# Reading an antibody interface, mutation by mutation

The binder covers a surface of helices, strands and loops on a Streptomyces protein of the pyridoxamine 5'-phosphate oxidase family, where aromatic and aliphatic side chains lie among charged ones. All structures and binding outcomes here are computed, and none comes from an assay.

Target sequence: MSTPPASLRMVEVSGAEALWLLEGSSLGRLVYTQRDLTVVRPGRHTWEFGRLVVRTPAPAAAVPATVTYHVDEIRVVGGTGWTVTVSGPVDVITDPDEAAHYQRTLAGWTHGPHDTLLRLHPKTVSGFRLARAEA

Starting antibody Fv: VH: QVQLQQPGAELVKPGASVKLSCKASGYSSSIGYMNWVKQRPGQGLEWIGNIETYNGNTHYNEKFKNKATLTVDTSSSTAYMQLSSLTSDDSAVYYCANSTSSISYWGQGTLVTVSA VL: DIVMTQAAPSVPVTPGESVSISCRSSKSLLLADGSYALYWFLQRPGQSPQLLIYRASKRASGVPDRFSGSGSGTAFTLRISRVEAEDVGVYYCLQPFQDRSTFGAGTKLELK

Structure prediction before any mutation:
């Protein structure tokens, strides 16, 4: 017996809720343009006073001045959940003490060809709830 | 480990202004909003307002809208609250505190004393 | 604004007993991930507030397991089993969600 898929709504959440959702997750996707193509790479993240720190297997030289970082949790059954997107300028974390700190606290990509620490300065933060439509 | 550092005390005259600082130190995660909270002696906690650290946008308790001004300097990881037109009712401890889903840090508070 | 109500201004307790502290919100505190944006804090005499519970039910790091949070929607409870002398202080609920954060008035835990 099958039922029709429930209707879903994409409802914008406040910036405060978006940041809460981001903080409650540790895995996302770094999105950027390289040679006119969209590239998506995994990232692990933490939020630092006004800035987002991302550890990623993306090669540092390929990361442009501005990137997007996307996090979601969408349930396989029902499709409910949420998405958060953060965009803005980024720089590479090169200070050794700072890098060592994040290498201890964020799971890394140490067995791949690249293991890059980025600091993203948000210009936009947007979030959405994926909720069932009532009745 | 995040520490929110506030000066211990400020002595000010009625009618003056004071600018309180709250510096985040250490390798911080999860400080997206800085909140300011007032507590008079023997009284409960009263939310003054907050500031979004990534863009400077502010939200105020209506009671404090004309009393407090919140700013942030992201390069120094410091949030500020200026209190204006001070009266004896403004004598209190003022805390800064983060707001996150999993971690909350409070400063030790700044005791503001308004006296002639 | 979301109003946070702690109906009991104080609760007397004998060490070793269990106690519950209630908090109600004027609107649902449900987040998009299904958790609730409800914090519990303890302020011991002379100290700044200390986080005990976040997301209504999760203990903060270093908080003993005798503290637990529960509730949903608009009604929330902090439970303290086997109360110790160090648990004395004022307990606040807070919703830090939306544009404005709001506190309950506090519930003072006093030893009998």
């Amino acid at each position: 017996m099958s039922t029709p898929p429930a209707s879903l709504r994409m409802v914008e959440v406040s910036g405060a809720e978006a940041l809460w959702l981001l903080e409650g997750s540790s895995l996302g996707r770094l999105v950027y343009t390289q040679r006119d193509l969209t590239v998506v790479r995994p990232g692990r993240h933490t939020w630092e006073f006004g800035r987002l720190v991302v550890r990623t297997p993306a090669p540092a030289a390929a990361v442009p001045a501005t990137v997007t970082y996307h996090v979601d949790e969408i349930r396989v059954v029902g499709g409910t959940g949420w998405t958060v997107t953060v965009s803005g300028p980024v720089d590479v974390i090169t200070d050794p003490d700072e890098a060592a700190h994040y290498q201890r606290t964020l799971a890394g990509w140490t067995h791949g060809p690249h293991d890059t620490l980025l600091r993203l300065h948000p210009k936009t933060v947007s979030g959405f709830r994926l909720a069932r439509a009532e009745a | 480990q995040v520490q929110l550092q506030q000066p211990g005390a400020e002595l000010v005259k009625p009618g003056a202004s004071v600018k309180l600082s709250c510096k985040a130190s250490g390798y911080s995660s999860s400080i997206g909003y800085m909140n300011w909270v007032k507590q008079r002696p023997g009284q409960g906690l009263e939310w003054i307002g907050n500031i979004e650290t990534y863009n400077g946008n502010t939200h105020y308790n209506e009671k404090f809208k004309n009393k407090a001004t919140l700013t942030v300097d992201t390069s120094s990881s410091t949030a500020y609250m200026q209190l204006s037109s001070l009266t004896s009712d403004d004598s209190a401890v003022y805390y800064c505190a983060n707001s996150t889903s999993s971690i909350s840090y409070w400063g030790q508070g700044t005791l503001v004393t308004v006296s002639a | 604004d979301i109003v946070m109500t702690q109906a009991a201004p104080s609760v007397p307790v004998t060490p070793g007993e269990s106690v519950s502290i209630s908090c109600r919100s004027s609107k649902s505190l449900l987040l998009a991930d299904g958790s609730y944006a409800l914090y519990w804090f303890l302020q011991r005499p002379g100290q700044s507030p200390q986080l005990l519970i976040y997301r209504a039910s999760k203990r903060a790091s270093g908080v003993p397991d005798r503290f637990s949070g529960s509730g949903s929607g608009t009604a929330f409870t902090l439970r303290i089993s086997r109360v110790e002398a160090e648990d004395v202080g004022v307990y606040y609920c807070l919703q830090p969600f939306q544009d404005r954060s709001t506190f309950g008035a506090g519930t003072k835990l006093e030893l009998k």

H: and L: mark the binder's heavy and light chains, and target residues have no prefix. Numbering runs sequentially along each chain. Each design is built on and compared with the working design, the best so far.

## H:S101→A

Q: In CDR-H3, H:S101 rests against W20. How is binding expected to fare with alanine there?

A: It is likely comparable to the start, so the mutation is set aside. Alanine keeps the W20 contact, touches E23 and hydrogen-bonds to it through the backbone. The serine hydroxyl appears dispensable.

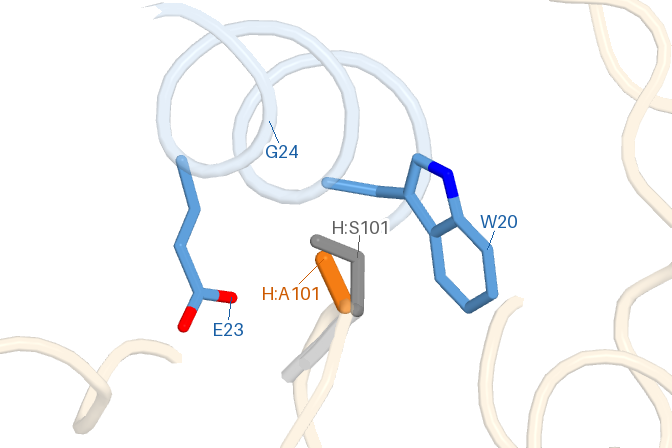
H:S101→A beside W20 and E23, with the old side chain gray, the new one orange and target residues blue. Throughout, dashed lines are the polar contacts of just the one model drawn; some don't hold up in repeat predictions, and the text doesn't count them.

## H:Y54→W/L:F97→L

Q: H:Y54 in CDR-H2 lies against L19, W47, G50, P122 and V125, while L:F97 in CDR-L3 meets E17. Does this pair of mutations gain or lose affinity?

A: It gains predicted affinity and becomes the working design. Tryptophan keeps the same partners, and its larger ring may fill this mostly nonpolar patch better. L:L97 only grazes S14, A16 and E17, while L:S35 gains a hydrogen bond to W20. This comparison cannot divide the credit.

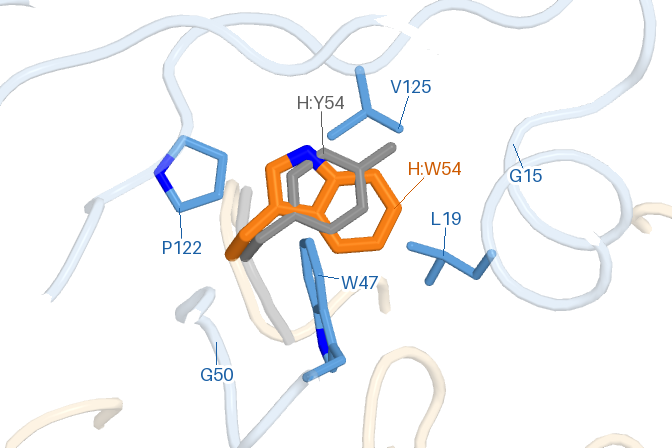
H:Y54→W among L19, W47, G50, P122 and V125.

## H:Y33→M

Q: H:Y33 in CDR-H1 covers G15, A16 and L19 and hydrogen-bonds to the A16 backbone. Does methionine make a stronger binder?

A: No, it is predicted to be weaker. Methionine retains only the A16 contact. L:A32 loses its backbone hydrogen bond to E17, although L:R55 gains a bond to the W20 backbone. This helix probably suits tyrosine's broad ring and hydroxyl, which methionine lacks.

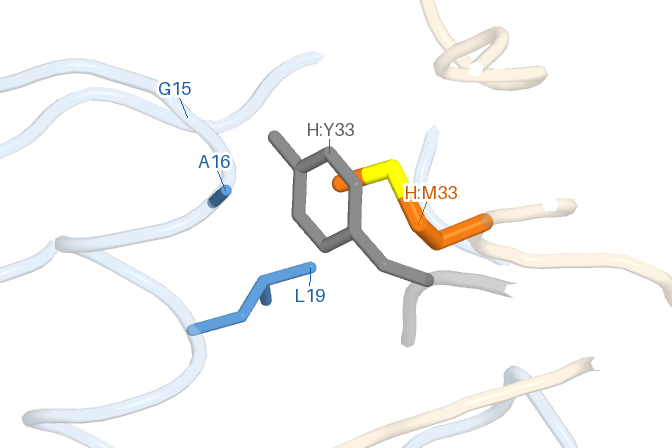
H:Y33→M next to G15, A16 and L19.

## H:T53→V/L:A32→L

Q: H:T53 in CDR-H2 touches F49 and hydrogen-bonds to the G50 backbone. L:A32 in CDR-L1 nestles against L21, W82 and R129, its backbone bonding to E17. What is expected from mutating both?

A: Binding is likely severely impaired. No reliable bound arrangement emerges, so the new contacts are unknown. Valine lacks threonine's hydroxyl and leucine may crowd alanine's niche, but either or both could be responsible.

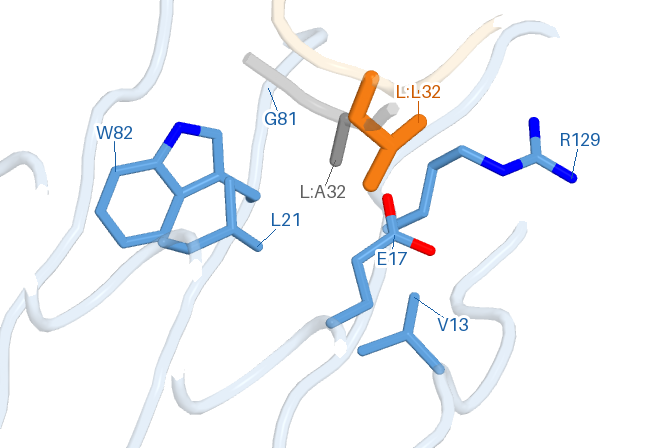
L:A32→L with E17, L21, W82 and R129.

## H:I31→M

Q: H:I31 in CDR-H1 leans on F49, and its backbone hydrogen-bonds to W47. Does methionine raise or lower affinity?

A: It lowers computed affinity. The binder shifts and methionine only brushes F49. H:A24 leaves F49 and H:W54 leaves V125, while H:Y105 reaches F49 and L:R55 bonds to the W20 backbone. A flexible, unbranched side chain may brace the loop less well.

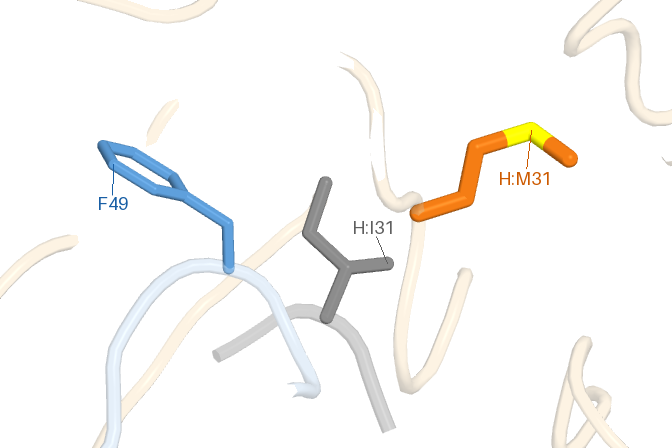
H:I31→M near F49, with the earlier binder overlaid on the new pose.

## H:W54→Y

Q: H:W54 contacts L19, W47, G50, P122 and V125. Is the binder stronger with tyrosine restored and L:L97 retained?

A: No, its modelled binding is weaker. Tyrosine meets P122, K123 and V125 but gives up L19, W47 and G50. The H:A24 contact with F49 and the L:S35 bond to W20 also disappear. This reversal isolates a benefit of tryptophan, plausibly its ability to span the patch.

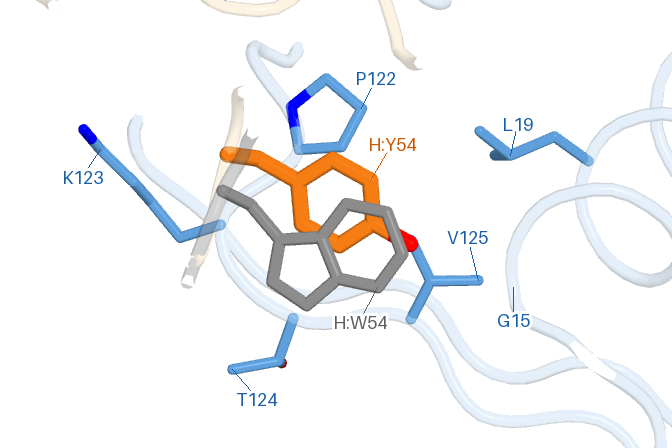
H:W54→Y near P122, K123 and V125, with the earlier binder superposed on the new pose.

## H:S29→E/H:T100→K

Q: The backbone of H:S29 in CDR-H1 hydrogen-bonds to E48, and H:T100 in CDR-H3 skims W20 and E23. How should binding respond to these charged replacements?

A: It is likely greatly impaired, and the complex is too uncertain for contacts to explain why. Glutamate might repel E48, or lysine might be too long to fit.

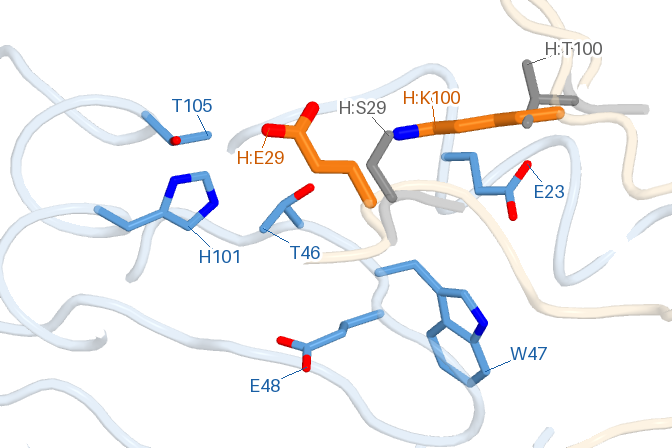
H:S29→E/H:T100→K with E23, W47 and E48.

## H:I31→F

Q: H:I31 supplies packing against F49 and a backbone bond to W47. Is affinity gained or lost with phenylalanine?

A: It is lost, by prediction. The ring settles against W20 instead, and L:A32 parts from R129. Phenylalanine may be too bulky for isoleucine's place.

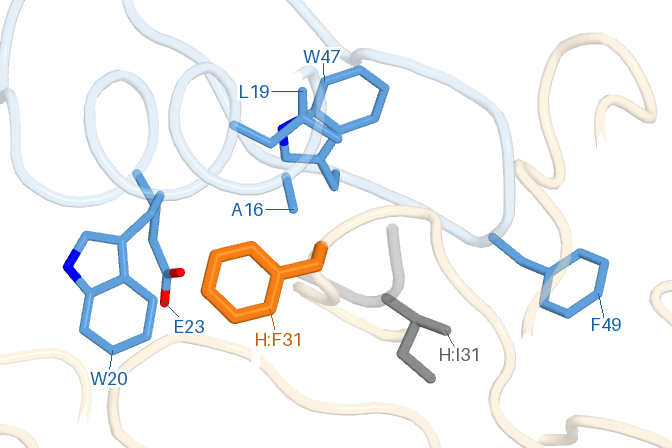
H:I31→F with W20, W47 and F49.

## H:I31→L

Q: Leucine is an isomer of the isoleucine that meets F49 and W47. Does it give a stronger binder?

A: No, weaker binding is expected. Leucine scarcely reaches F49, H:A24 loses F49 and H:Y33 loses G15. With methionine and phenylalanine also falling short, isoleucine's branching near the backbone seems to matter beyond hydrophobicity.

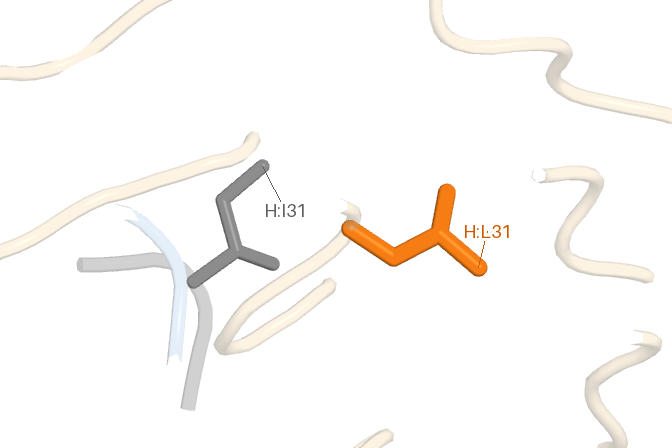
H:I31→L, with the earlier binder overlaid on the new pose.

## H:G32→P/H:T100→Q

Q: H:G32 in CDR-H1 lightly contacts L19 and W47, as H:T100 does W20 and E23. What is the binding outlook for this pair?

A: Binding is likely impaired despite new contacts. Proline presses against L19, W47 and G50, glutamine meets W47, H:Y27 reaches F49 and L:R55 bonds to the W20 backbone. However, H:A24 and H:I31 both lose F49. Proline may distort the loop, though glutamine's effect cannot be separated.

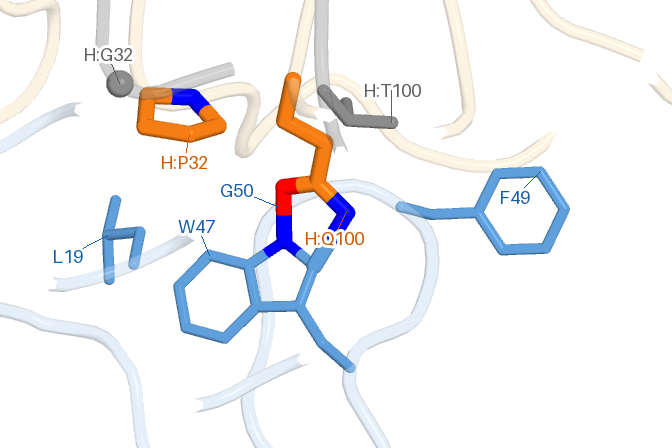
H:G32→P/H:T100→Q near L19, W47, F49 and G50, with the earlier binder superposed on the new pose.

## H:S101→A/L:L31→V

Q: H:S101 now touches W20 and bonds to E23 through its backbone. L:L31 in CDR-L1 sits against E17 and W20. Does this design gain or lose affinity?

A: It gains modelled affinity, and both mutations enter the working design. The old contacts persist, with alanine adding packing against E23 and valine against L21. Hydrogen bonds form between the H:I31 and G50 backbones, between H:S77 and R51, and between the L:L30 backbone and R129. Compact valine may let the binder seat more closely. Alanine alone changes little in the starting design, which hints at valine's role without proving it here.

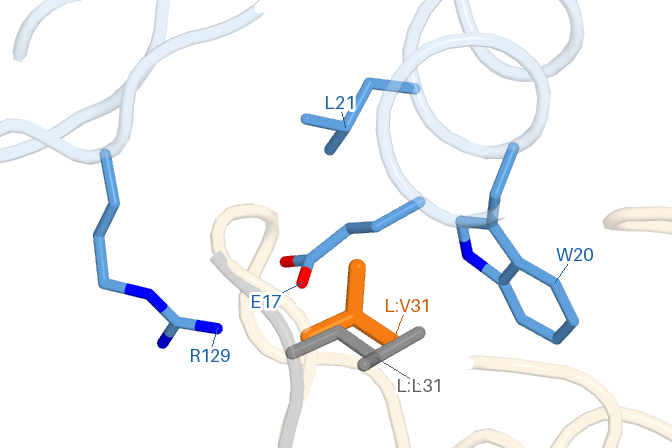
L:L31→V beside E17, W20, L21 and R129.

## L:D33→E

Q: L:D33 in CDR-L1 rests on L21. Is the glutamate design a stronger binder?

A: No, it is predicted to be much weaker, with no dependable placement on the target. Since the charge is unchanged, the extra length or flexibility probably disturbs the loop's fit.

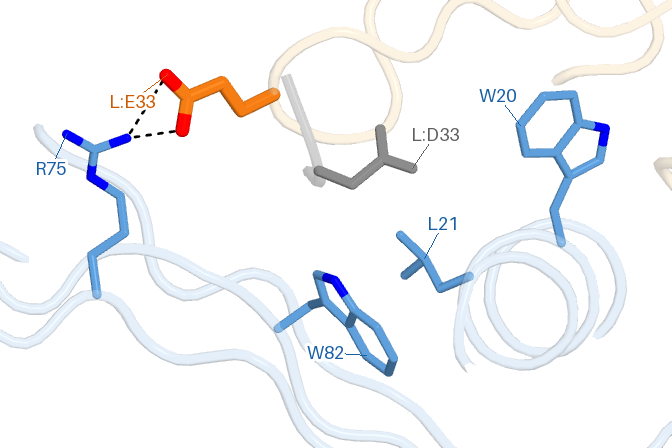
L:D33→E with W20, L21, R75 and W82.

## H:T53→S/L:A37→Q

Q: H:T53 engages F49 and the G50 backbone, while L:A37 in CDR-L1 touches W20. How is this design expected to compare?

A: Binding is likely far poorer. Serine makes no stable contact, though glutamine still meets W20. The binder shifts, losing the H:A24 contact with F49 and the backbone bonds from H:S28 to E48 and H:I31 to W47. H:V2 and H:Y105 reach F49 instead, and L:R55 bonds to the W20 backbone. The loss of threonine's methyl, glutamine's bulk or both may be the cause.

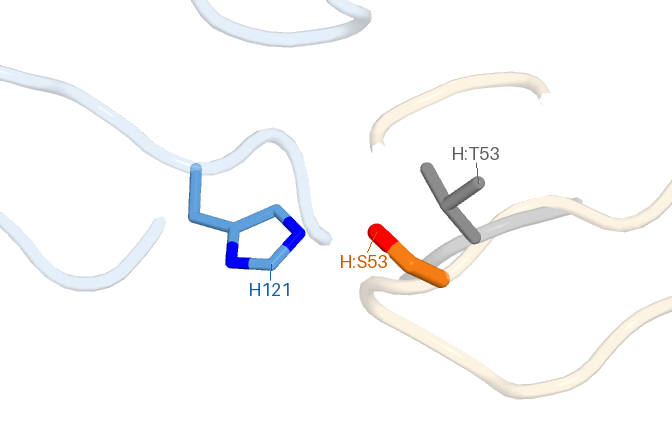
H:T53→S near target residue H121, with the earlier binder overlaid on the new pose.

## L:Q98→E

Q: L:Q98 in CDR-L3 grazes S14 and A16. Does glutamate raise or lower affinity?

A: It raises predicted affinity and joins the working design. Glutamate makes the same faint contacts, and H:Y27 loses its contact with Y102, so the contacts do not explain the gain.

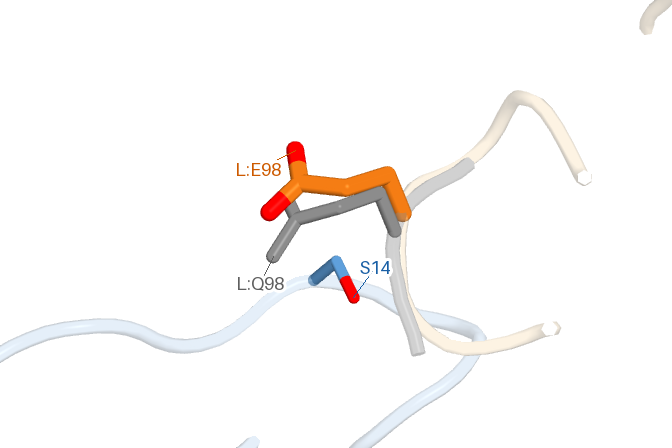
L:Q98→E beside S14.

## What this target wants

The best design is H:Y54→W/H:S101→A/L:L31→V/L:F97→L/L:Q98→E. It is predicted to bind far better than the start, with moderate confidence in its interface.

Final sequence: VH: QVQLQQPGAELVKPGASVKLSCKASGYSSSIGYMNWVKQRPGQGLEWIGNIETWNGNTHYNEKFKNKATLTVDTSSSTAYMQLSSLTSDDSAVYYCANSTASISYWGQGTLVTVSA VL: DIVMTQAAPSVPVTPGESVSISCRSSKSLLVADGSYALYWFLQRPGQSPQLLIYRASKRASGVPDRFSGSGSGTAFTLRISRVEAEDVGVYYCLQPLEDRSTFGAGTKLELK

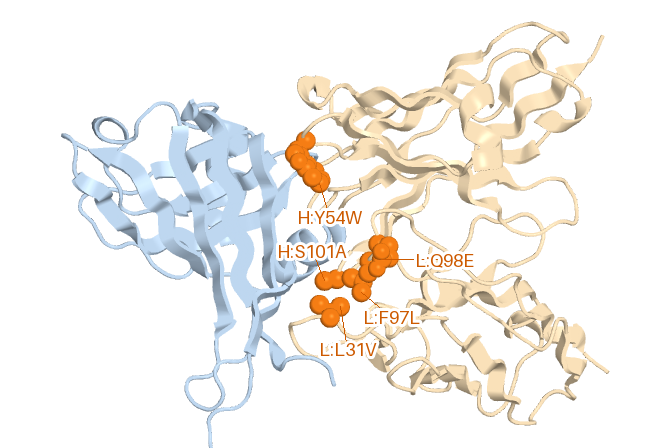
The final complex, with the target pale blue, the binder pale orange and side chains that differ from the start as orange spheres.

Around W47, F49 and G50, the predictions favor β-branched H:I31 and H:T53, backbone hydrogen bonds from CDR-H1, and the large ring of H:W54 reaching across to P122 and V125. Along the helix, they favor the ring and hydroxyl of H:Y33, with compact L:V31, L:A32 and L:A37 around E17, W20 and L21, short L:D33, and small CDR-H3 residues bonding to E23. At the edge, they prefer acidic L:E98.

They disfavor methionine, leucine or phenylalanine in place of H:I31, methionine for H:Y33, and lengthening L:D33. Evidence from paired mutations also argues, less specifically, against replacing H:T53, enlarging L:A32, L:A37 or H:T100, making H:S29 acidic, or putting proline at H:G32.